Substitutions in a minibinder against a Bacteroidota lipocalin-like protein

The surface that the binder covered was a stretch of strands and loops rich in aromatic side chains, on a lipocalin-like domain-containing protein from Bacteroidota. The binder, an 84-residue helical minibinder, met it mainly through its first and third helices. All structures and binding outcomes here were computed, and none was measured in the lab.

Target sequence: MKTPSLLKILFIGLLIAGCTKSDGPTVIPWESYLGTYTGTAVHAFYHFDADYNPVVDFEDWTYTMTVETGAQDSMLCFLITYNDTLLETYSDVLIDETGLGQQYWGAGSSASGISVQLHEDTIDFYHYVLMGMGSSTSETFQAVK

Starting binder: SNLTAAEIVGILAELDLLGAEYIKEVKKDPNVDEEIKELGREVISETEKVIDYLEAAGDPDQDPLLEAAQVLLKNVRKAAAKAQ

Predicted structure:
């Protein structure tokens, strides 16, 4: 059975309701973010199943993230291993005065990137790949030392 | 209120999924029922809102997201023009 309008209403409502004000630090305590974090990320996979129904599969992934200084002031590097095997590296992410760092890339219908928000004692990390044609993935986690 | 990158991408991922479903249904039989017609109208409307938001923000770093949204809208509109 296909009820995409009901599913759409739930997802869009949840995404809009998840919009919260950024609570970035007043003064960025750069050295305090450096180091290694571990925890659980939510991996989401949007696709069509074998019966051609639109689905979103959620899965808990483990992560180990190491935060290092970047090549210039106000830059951080994020080295992440998901599930002890999948390595992702994001070098020289420029962090603005509100603690937000972003990198984007893509062409045509495809887009990918990261968004990192520094808070006083946590880091919110988001990675996505929009492959197009109903397929996409994302990983979301909040890192606490 | 400003949307985070994660919120924008989440909305686009869902719209891309729903848009792909709409396109497949129209390709299968352009004489689609009202539920599918409503799906197409909703995807168009919501994708236009995302495009308007990204254009108003004017952040060149988000150009890949804007382009992806524009391609989605173009494809869904093309299917909508064929729907009966």
């Amino acid at each position: 059975m296909k009820t995409p309008s009901l599913l759409k209403i739930l997802f869009i409502g949840l995404l809009i309701a998840g919009c919260t004000k950024s609570d970035g630090p007043t003064v960025i305590p750069w050295e305090s973010y450096l180091g290694t974090y571990t925890g659980t990320a939510v991996h989401a996979f949007y696709h069509f199943d074998a019966d051609y129904n639109p689905v979103v599969d959620f899965e808990d992934w483990t992560y180990t993230m190491t935060v290092e200084t970047g090549a210039q002031d106000s830059m951080l590097c994020f080295l992440i291993t998901y599930n002890d095997t999948l390595l992702e590296t994001y070098s020289d992410v420029l962090i603005d005065e509100t603690g937000l760092g972003q990198q984007y890339w893509g062409a045509g219908s495809s887009a990918s990137g990261i968004s990192v928000q520094l808070h006083e004692d946590t880091i919110d990390f988001y990675h996505y790949v929009l492959m197009g044609m109903g397929s996409s993935t994302s990983e979301t986690f909040q890192a606490v030392k | 209120s400003n949307l985070t990158a994660a919120e924008i991408v989440g909305i686009l991922a869902e719209l891309d999924l729903l848009g792909a479903e709409y396109i497949k249904e129209v390709k299968k039989d352009p004489n689609v029922d009202e539920e599918i017609k409503e799906l197409g109208r909703e995807v168009i409307s919501e994708t236009e809102k995302v495009i308007d938001y990204l254009e108003a923000a004017g952040d060149p770093d988000q150009d890949p997201l804007l382009e992806a949204a524009q391609v989605l809208l173009k494809n869904v509109r093309k299917a909508a023009a064929k729907a009966q």

Each trial made one substitution in the parent sequence, meaning the best design up to that point.

1. Carrying Lys24 to Ser, the complex was predicted to be less stable than with the parent sequence. The lysine, on helix 1, had only grazed target Tyr52, and the serine variant could not be placed reliably. A short side chain may have been unable to reach that ring.

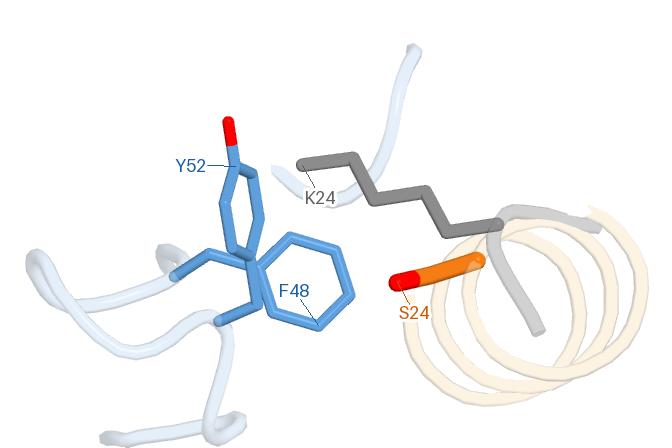
Lys24 to Ser near target Phe48 and Tyr52, with the old side chain gray, the new one orange and target residues blue. These views use one predicted model apiece and draw its polar contacts as dashes; the text goes by what most predictions agree on, which may be fewer bonds.

2. For Val71 to Leu, the predicted binding verdict was unfavorable. The valine, on helix 3, had rested against Ser109 in a target loop. With leucine the binder's position became uncertain, perhaps because the longer side chain crowded that loop.

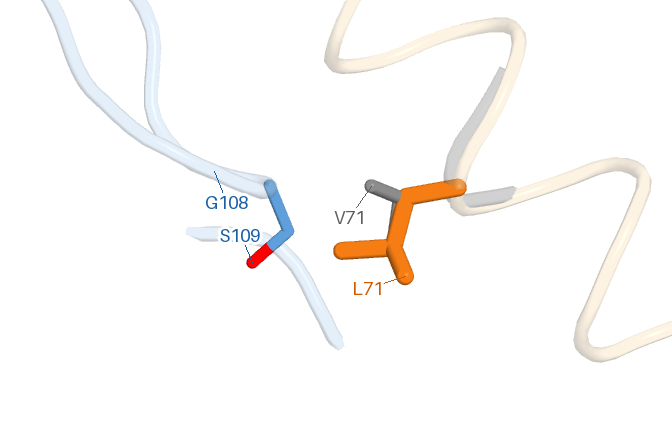
Val71 to Leu, laid onto the earlier pose, beside target Gly108 and Ser109.

3. Modeling suggested that, upon Glu7 to Tyr, the binder lost affinity. The glutamate, on helix 1, had made only glancing contact with target Thr20, and no dependable arrangement emerged for the variant. So faint a contact did not explain the loss.

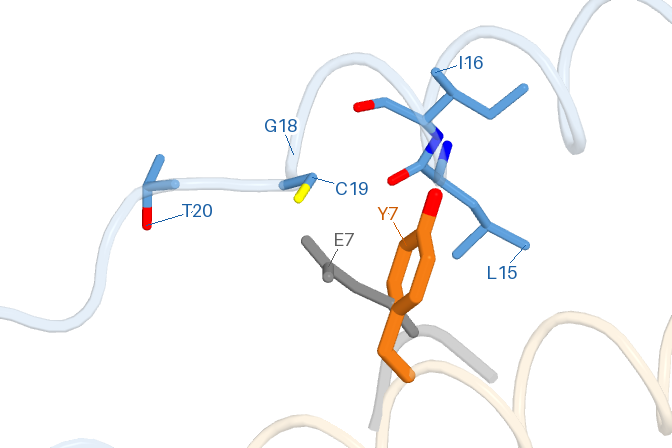
Glu7 to Tyr, laid onto the earlier pose, near target Leu15, Ile16, Cys19 and Thr20.

4. Leu17 to Gly, set against the parent sequence, left the predicted advantage with the parent. This helix 1 leucine had nestled against target His47, Phe48, Pro54 and Gly134, whereas the variant found no convincing fit. Glycine probably emptied a hydrophobic contact site and may also have loosened the helix.

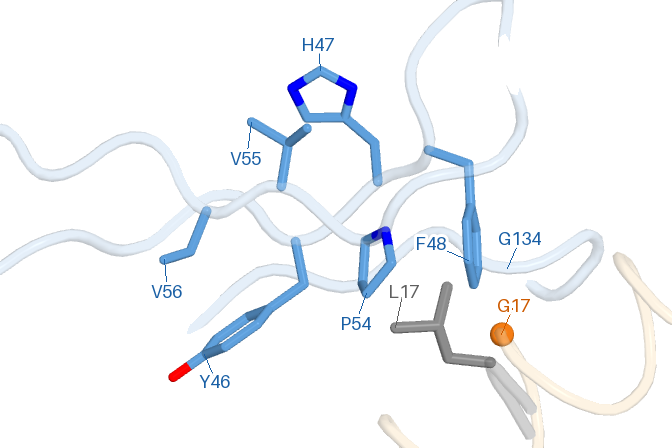
Leu17 to Gly among target Tyr46, His47, Phe48, Pro54 and Gly134.

5. With Glu7 to Ser, the modeled complex appeared less stable. Again the light touch on target Thr20 gave way to an uncertain placement. Since both a large and a small replacement had fared worse, glutamate's charge or helix preference may have mattered more than its size.

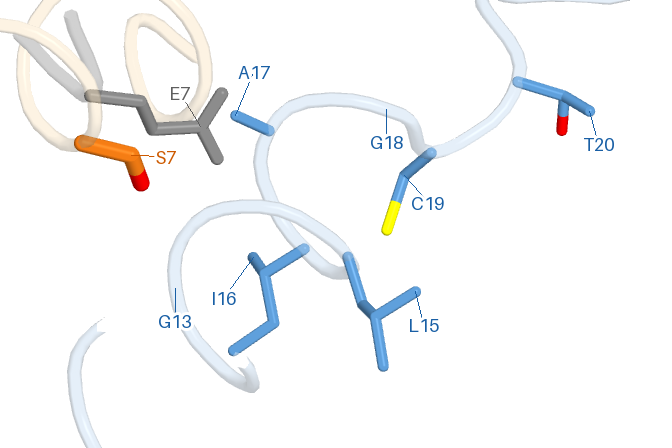
Glu7 to Ser near target Leu15, Ile16, Cys19 and Thr20.

6. The verdict on Ala20 to His was that predicted binding worsened. The alanine, on helix 1, had sat against target Phe48 and Met133, and the histidine variant had no trustworthy docked position. An imidazole ring was plausibly too bulky for that space.

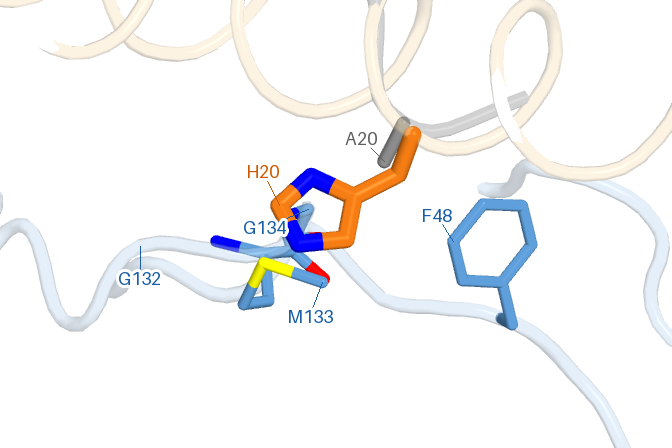
Ala20 to His, laid onto the earlier pose, beside target Phe48, Gly132, Met133 and Gly134.

7. Modeling indicated that Lys24 to Arg gained the binder affinity. Where lysine had brushed target Tyr52, arginine packed against it. Its long reach and flat guanidinium group likely suited an aromatic ring, consistent with the loss seen for serine. Arg24 entered the parent sequence.

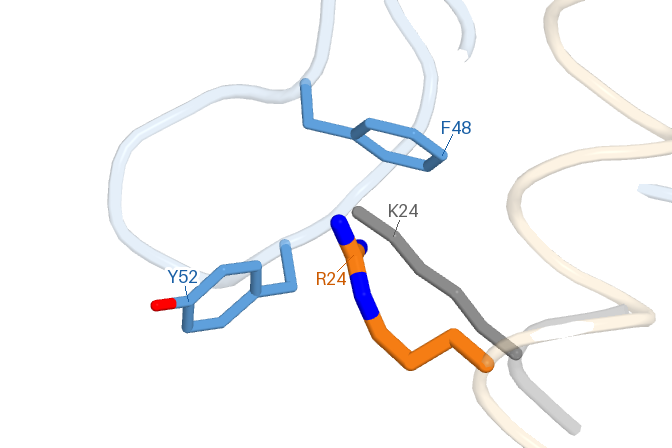
Lys24 to Arg beside target Phe48 and Tyr52.

8. Ala6 to Pro versus the parent sequence gave the predicted advantage to the variant. Both residues lay against target Tyr126, so no new partner accounted for the gain. Proline is often tolerated at the start of a helix, and here it may have stiffened helix 1 while offering the tyrosine more nonpolar surface. Pro6 was carried forward.

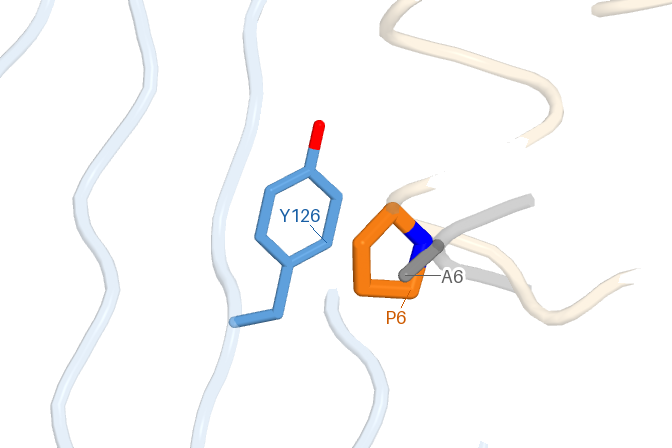
Ala6 to Pro beside target Tyr126.

9. Carrying Tyr53 to Thr, the complex was computed to be less stable. Neither residue at this helix 2 position kept in contact with the target. Elsewhere, binder Pro6 reached target Ser115 and binder Glu21 formed a salt bridge with target Lys2, while binder Arg24 lost a contact with target Phe48. The effect was presumably indirect, perhaps through the binder's own fold.

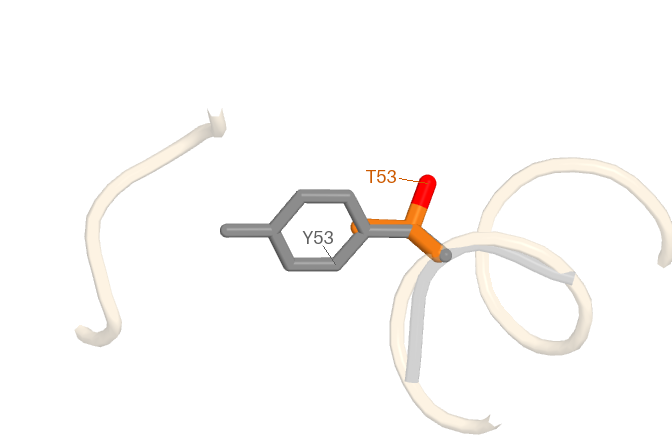
Tyr53 to Thr, with the old binder laid onto the new pose and no target residue close enough to draw.

10. For Val9 to Tyr, the predicted verdict was much worse binding. On helix 1, tyrosine kept valine's contacts with target Tyr126, Tyr128 and Leu130, added Ser136 and Ser138, and hydrogen-bonded to Ser136 and the Thr137 backbone. Despite further gains nearby, binder Leu12 came off target Leu130 and binder Arg24 off target Phe48. The large ring may have disturbed the helix's seating, so extra contacts did not mean a better fit.

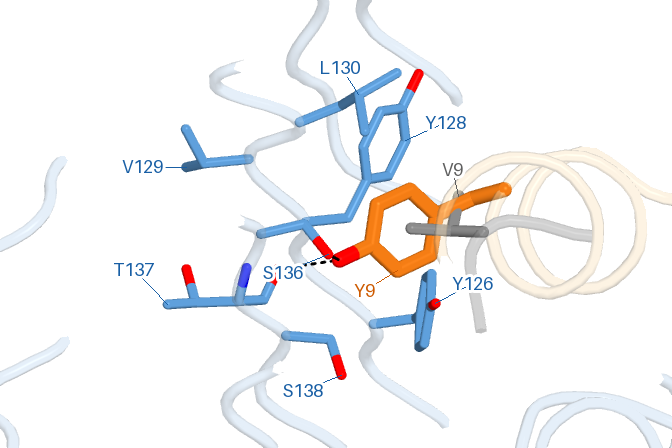
Val9 to Tyr among target Tyr126, Tyr128, Leu130, Ser136, Thr137 and Ser138.

11. Modeling suggested that, upon Gln62 to Leu, the binder lost a great deal of affinity. In the loop before helix 3, glutamine had both packed on target Tyr104 and hydrogen-bonded to it, whereas leucine could only pack. The binder shifted, its Ala5 and Pro6 gaining contacts while its Leu65 left target Tyr104 and its Arg24 left target Phe48. The hydrogen bond had probably helped hold the binder in register.

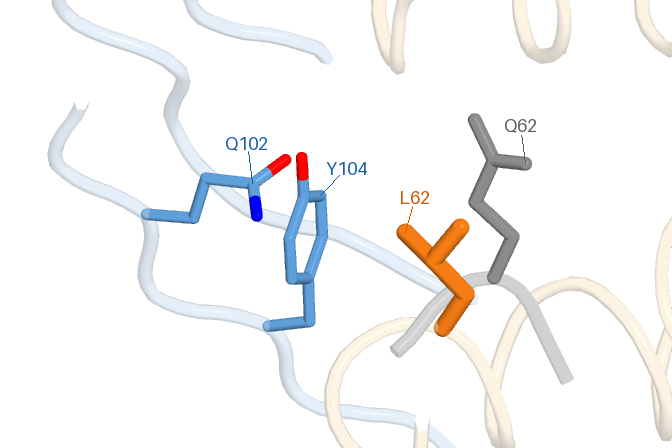
Gln62 to Leu beside target Gln102 and Tyr104.

12. Between Ala20 to Thr and the parent sequence, the prediction favored the variant. Threonine retained alanine's packing on target Phe48 and Met133 and added a hydrogen bond to the backbone of target Gly134, although binder Leu17 lost touch with target Tyr46. Unlike histidine, it was apparently compact enough to fit while supplying a useful hydroxyl. Thr20 joined the parent sequence.

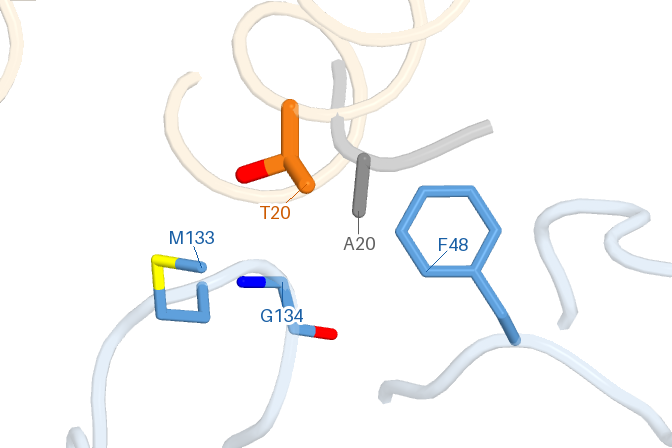
Ala20 to Thr beside target Phe48, Met133 and Gly134.

13. With Glu14 to Tyr, the complex appeared less stable in the model. The glutamate, on helix 1, had skimmed target Lys8, Ile12 and Tyr46, and tyrosine packed on the latter two. This closer packing did not explain the loss, though removing a negative charge near the lysine may have contributed.

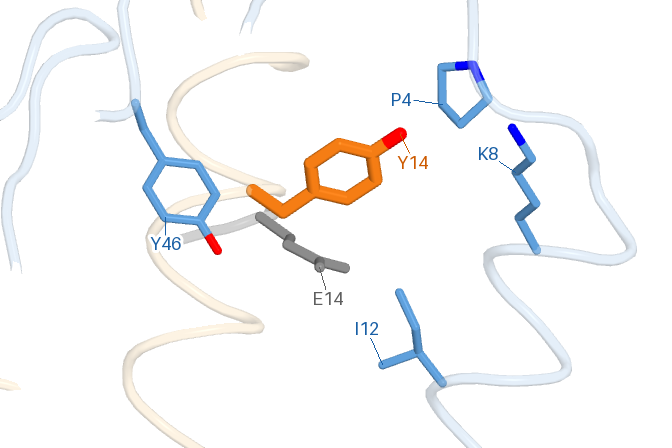
Glu14 to Tyr near target Pro4, Lys8, Ile12 and Tyr46.

14. The binding verdict for Val9 to Thr was a predicted decline. Threonine stayed against target Tyr126 and Tyr128 but lost valine's contact with Leu130. The two side chains have nearly the same shape, so exchanging a methyl for a hydroxyl likely cost hydrophobic packing.

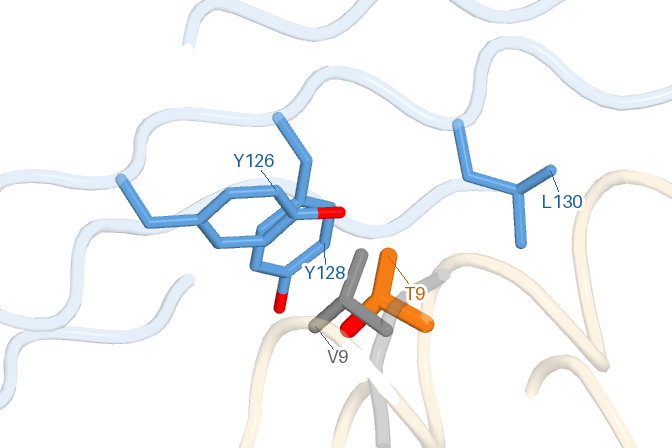
Val9 to Thr beside target Tyr126, Tyr128 and Leu130.

15. Modeling pointed to a large loss of affinity upon Asp16 to Phe. The aspartate, on helix 1, had lain against target Gly132 and hydrogen-bonded to the Gly134 backbone. Phenylalanine instead met target Tyr46, with the binder docked differently. A bulky ring unable to make that bond seemed ill suited to the loop's exposed backbone.

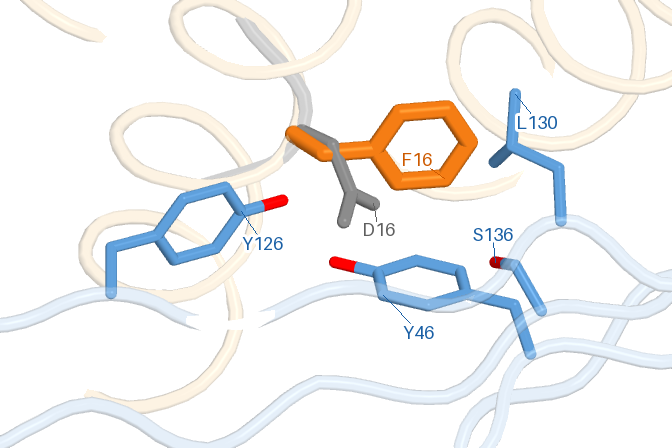
Asp16 to Phe, with the old binder laid onto the new pose, near target Tyr46, Tyr126, Leu130 and Ser136.

16. Val9 to Glu, compared with the parent sequence, left the parent far ahead in predicted binding. Valine's packing on target Tyr126, Tyr128 and Leu130 gave way to a complex with no reliable arrangement. Burying a charge there was probably costly. Together with tyrosine and threonine, this suggested a site for a compact, nonpolar side chain.

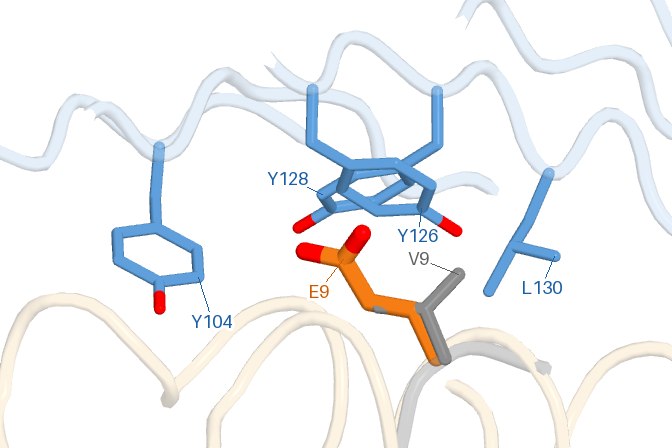
Val9 to Glu, laid onto the earlier pose, near target Tyr104, Tyr126, Tyr128 and Leu130.

The best design came from trial 12 and combined Ala6 to Pro, Ala20 to Thr and Lys24 to Arg. It was predicted to bind far better than the starting binder, with a confidently modeled interface.

Final binder: SNLTAPEIVGILAELDLLGTEYIREVKKDPNVDEEIKELGREVISETEKVIDYLEAAGDPDQDPLLEAAQVLLKNVRKAAAKAQ

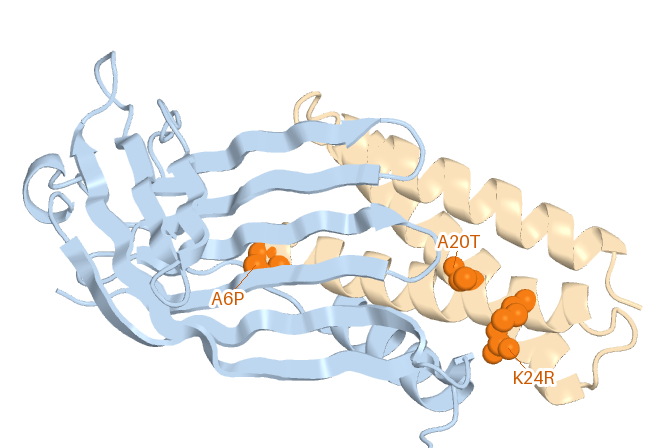
The whole final complex, with the target pale blue, the binder pale orange and the side chains that differ from the start as orange spheres.

Along helix 1, the predictions favored nonpolar packing on the target's aromatic patches: binder Pro6 on target Tyr126, binder Val9 on target Tyr126, Tyr128 and Leu130, and binder Leu17 on target His47, Phe48 and Pro54. They favored small polar side chains, binder Asp16 and Thr20, for hydrogen bonds to the target Gly134 backbone, and a long binder Arg24 to reach target Tyr52. At the other contact region, they favored binder Gln62 hydrogen-bonding to target Tyr104 and a compact binder Val71 against the target's Gly108 and Ser109 loop.

The predictions argued against bulky rings at binder positions 9, 16 and 20, polarity or charge at 9, and cutting back the side chains at 17 or 24. They also favored leaving binder Glu7, Glu14 and Tyr53 in place, even though these touched the target little or not at all.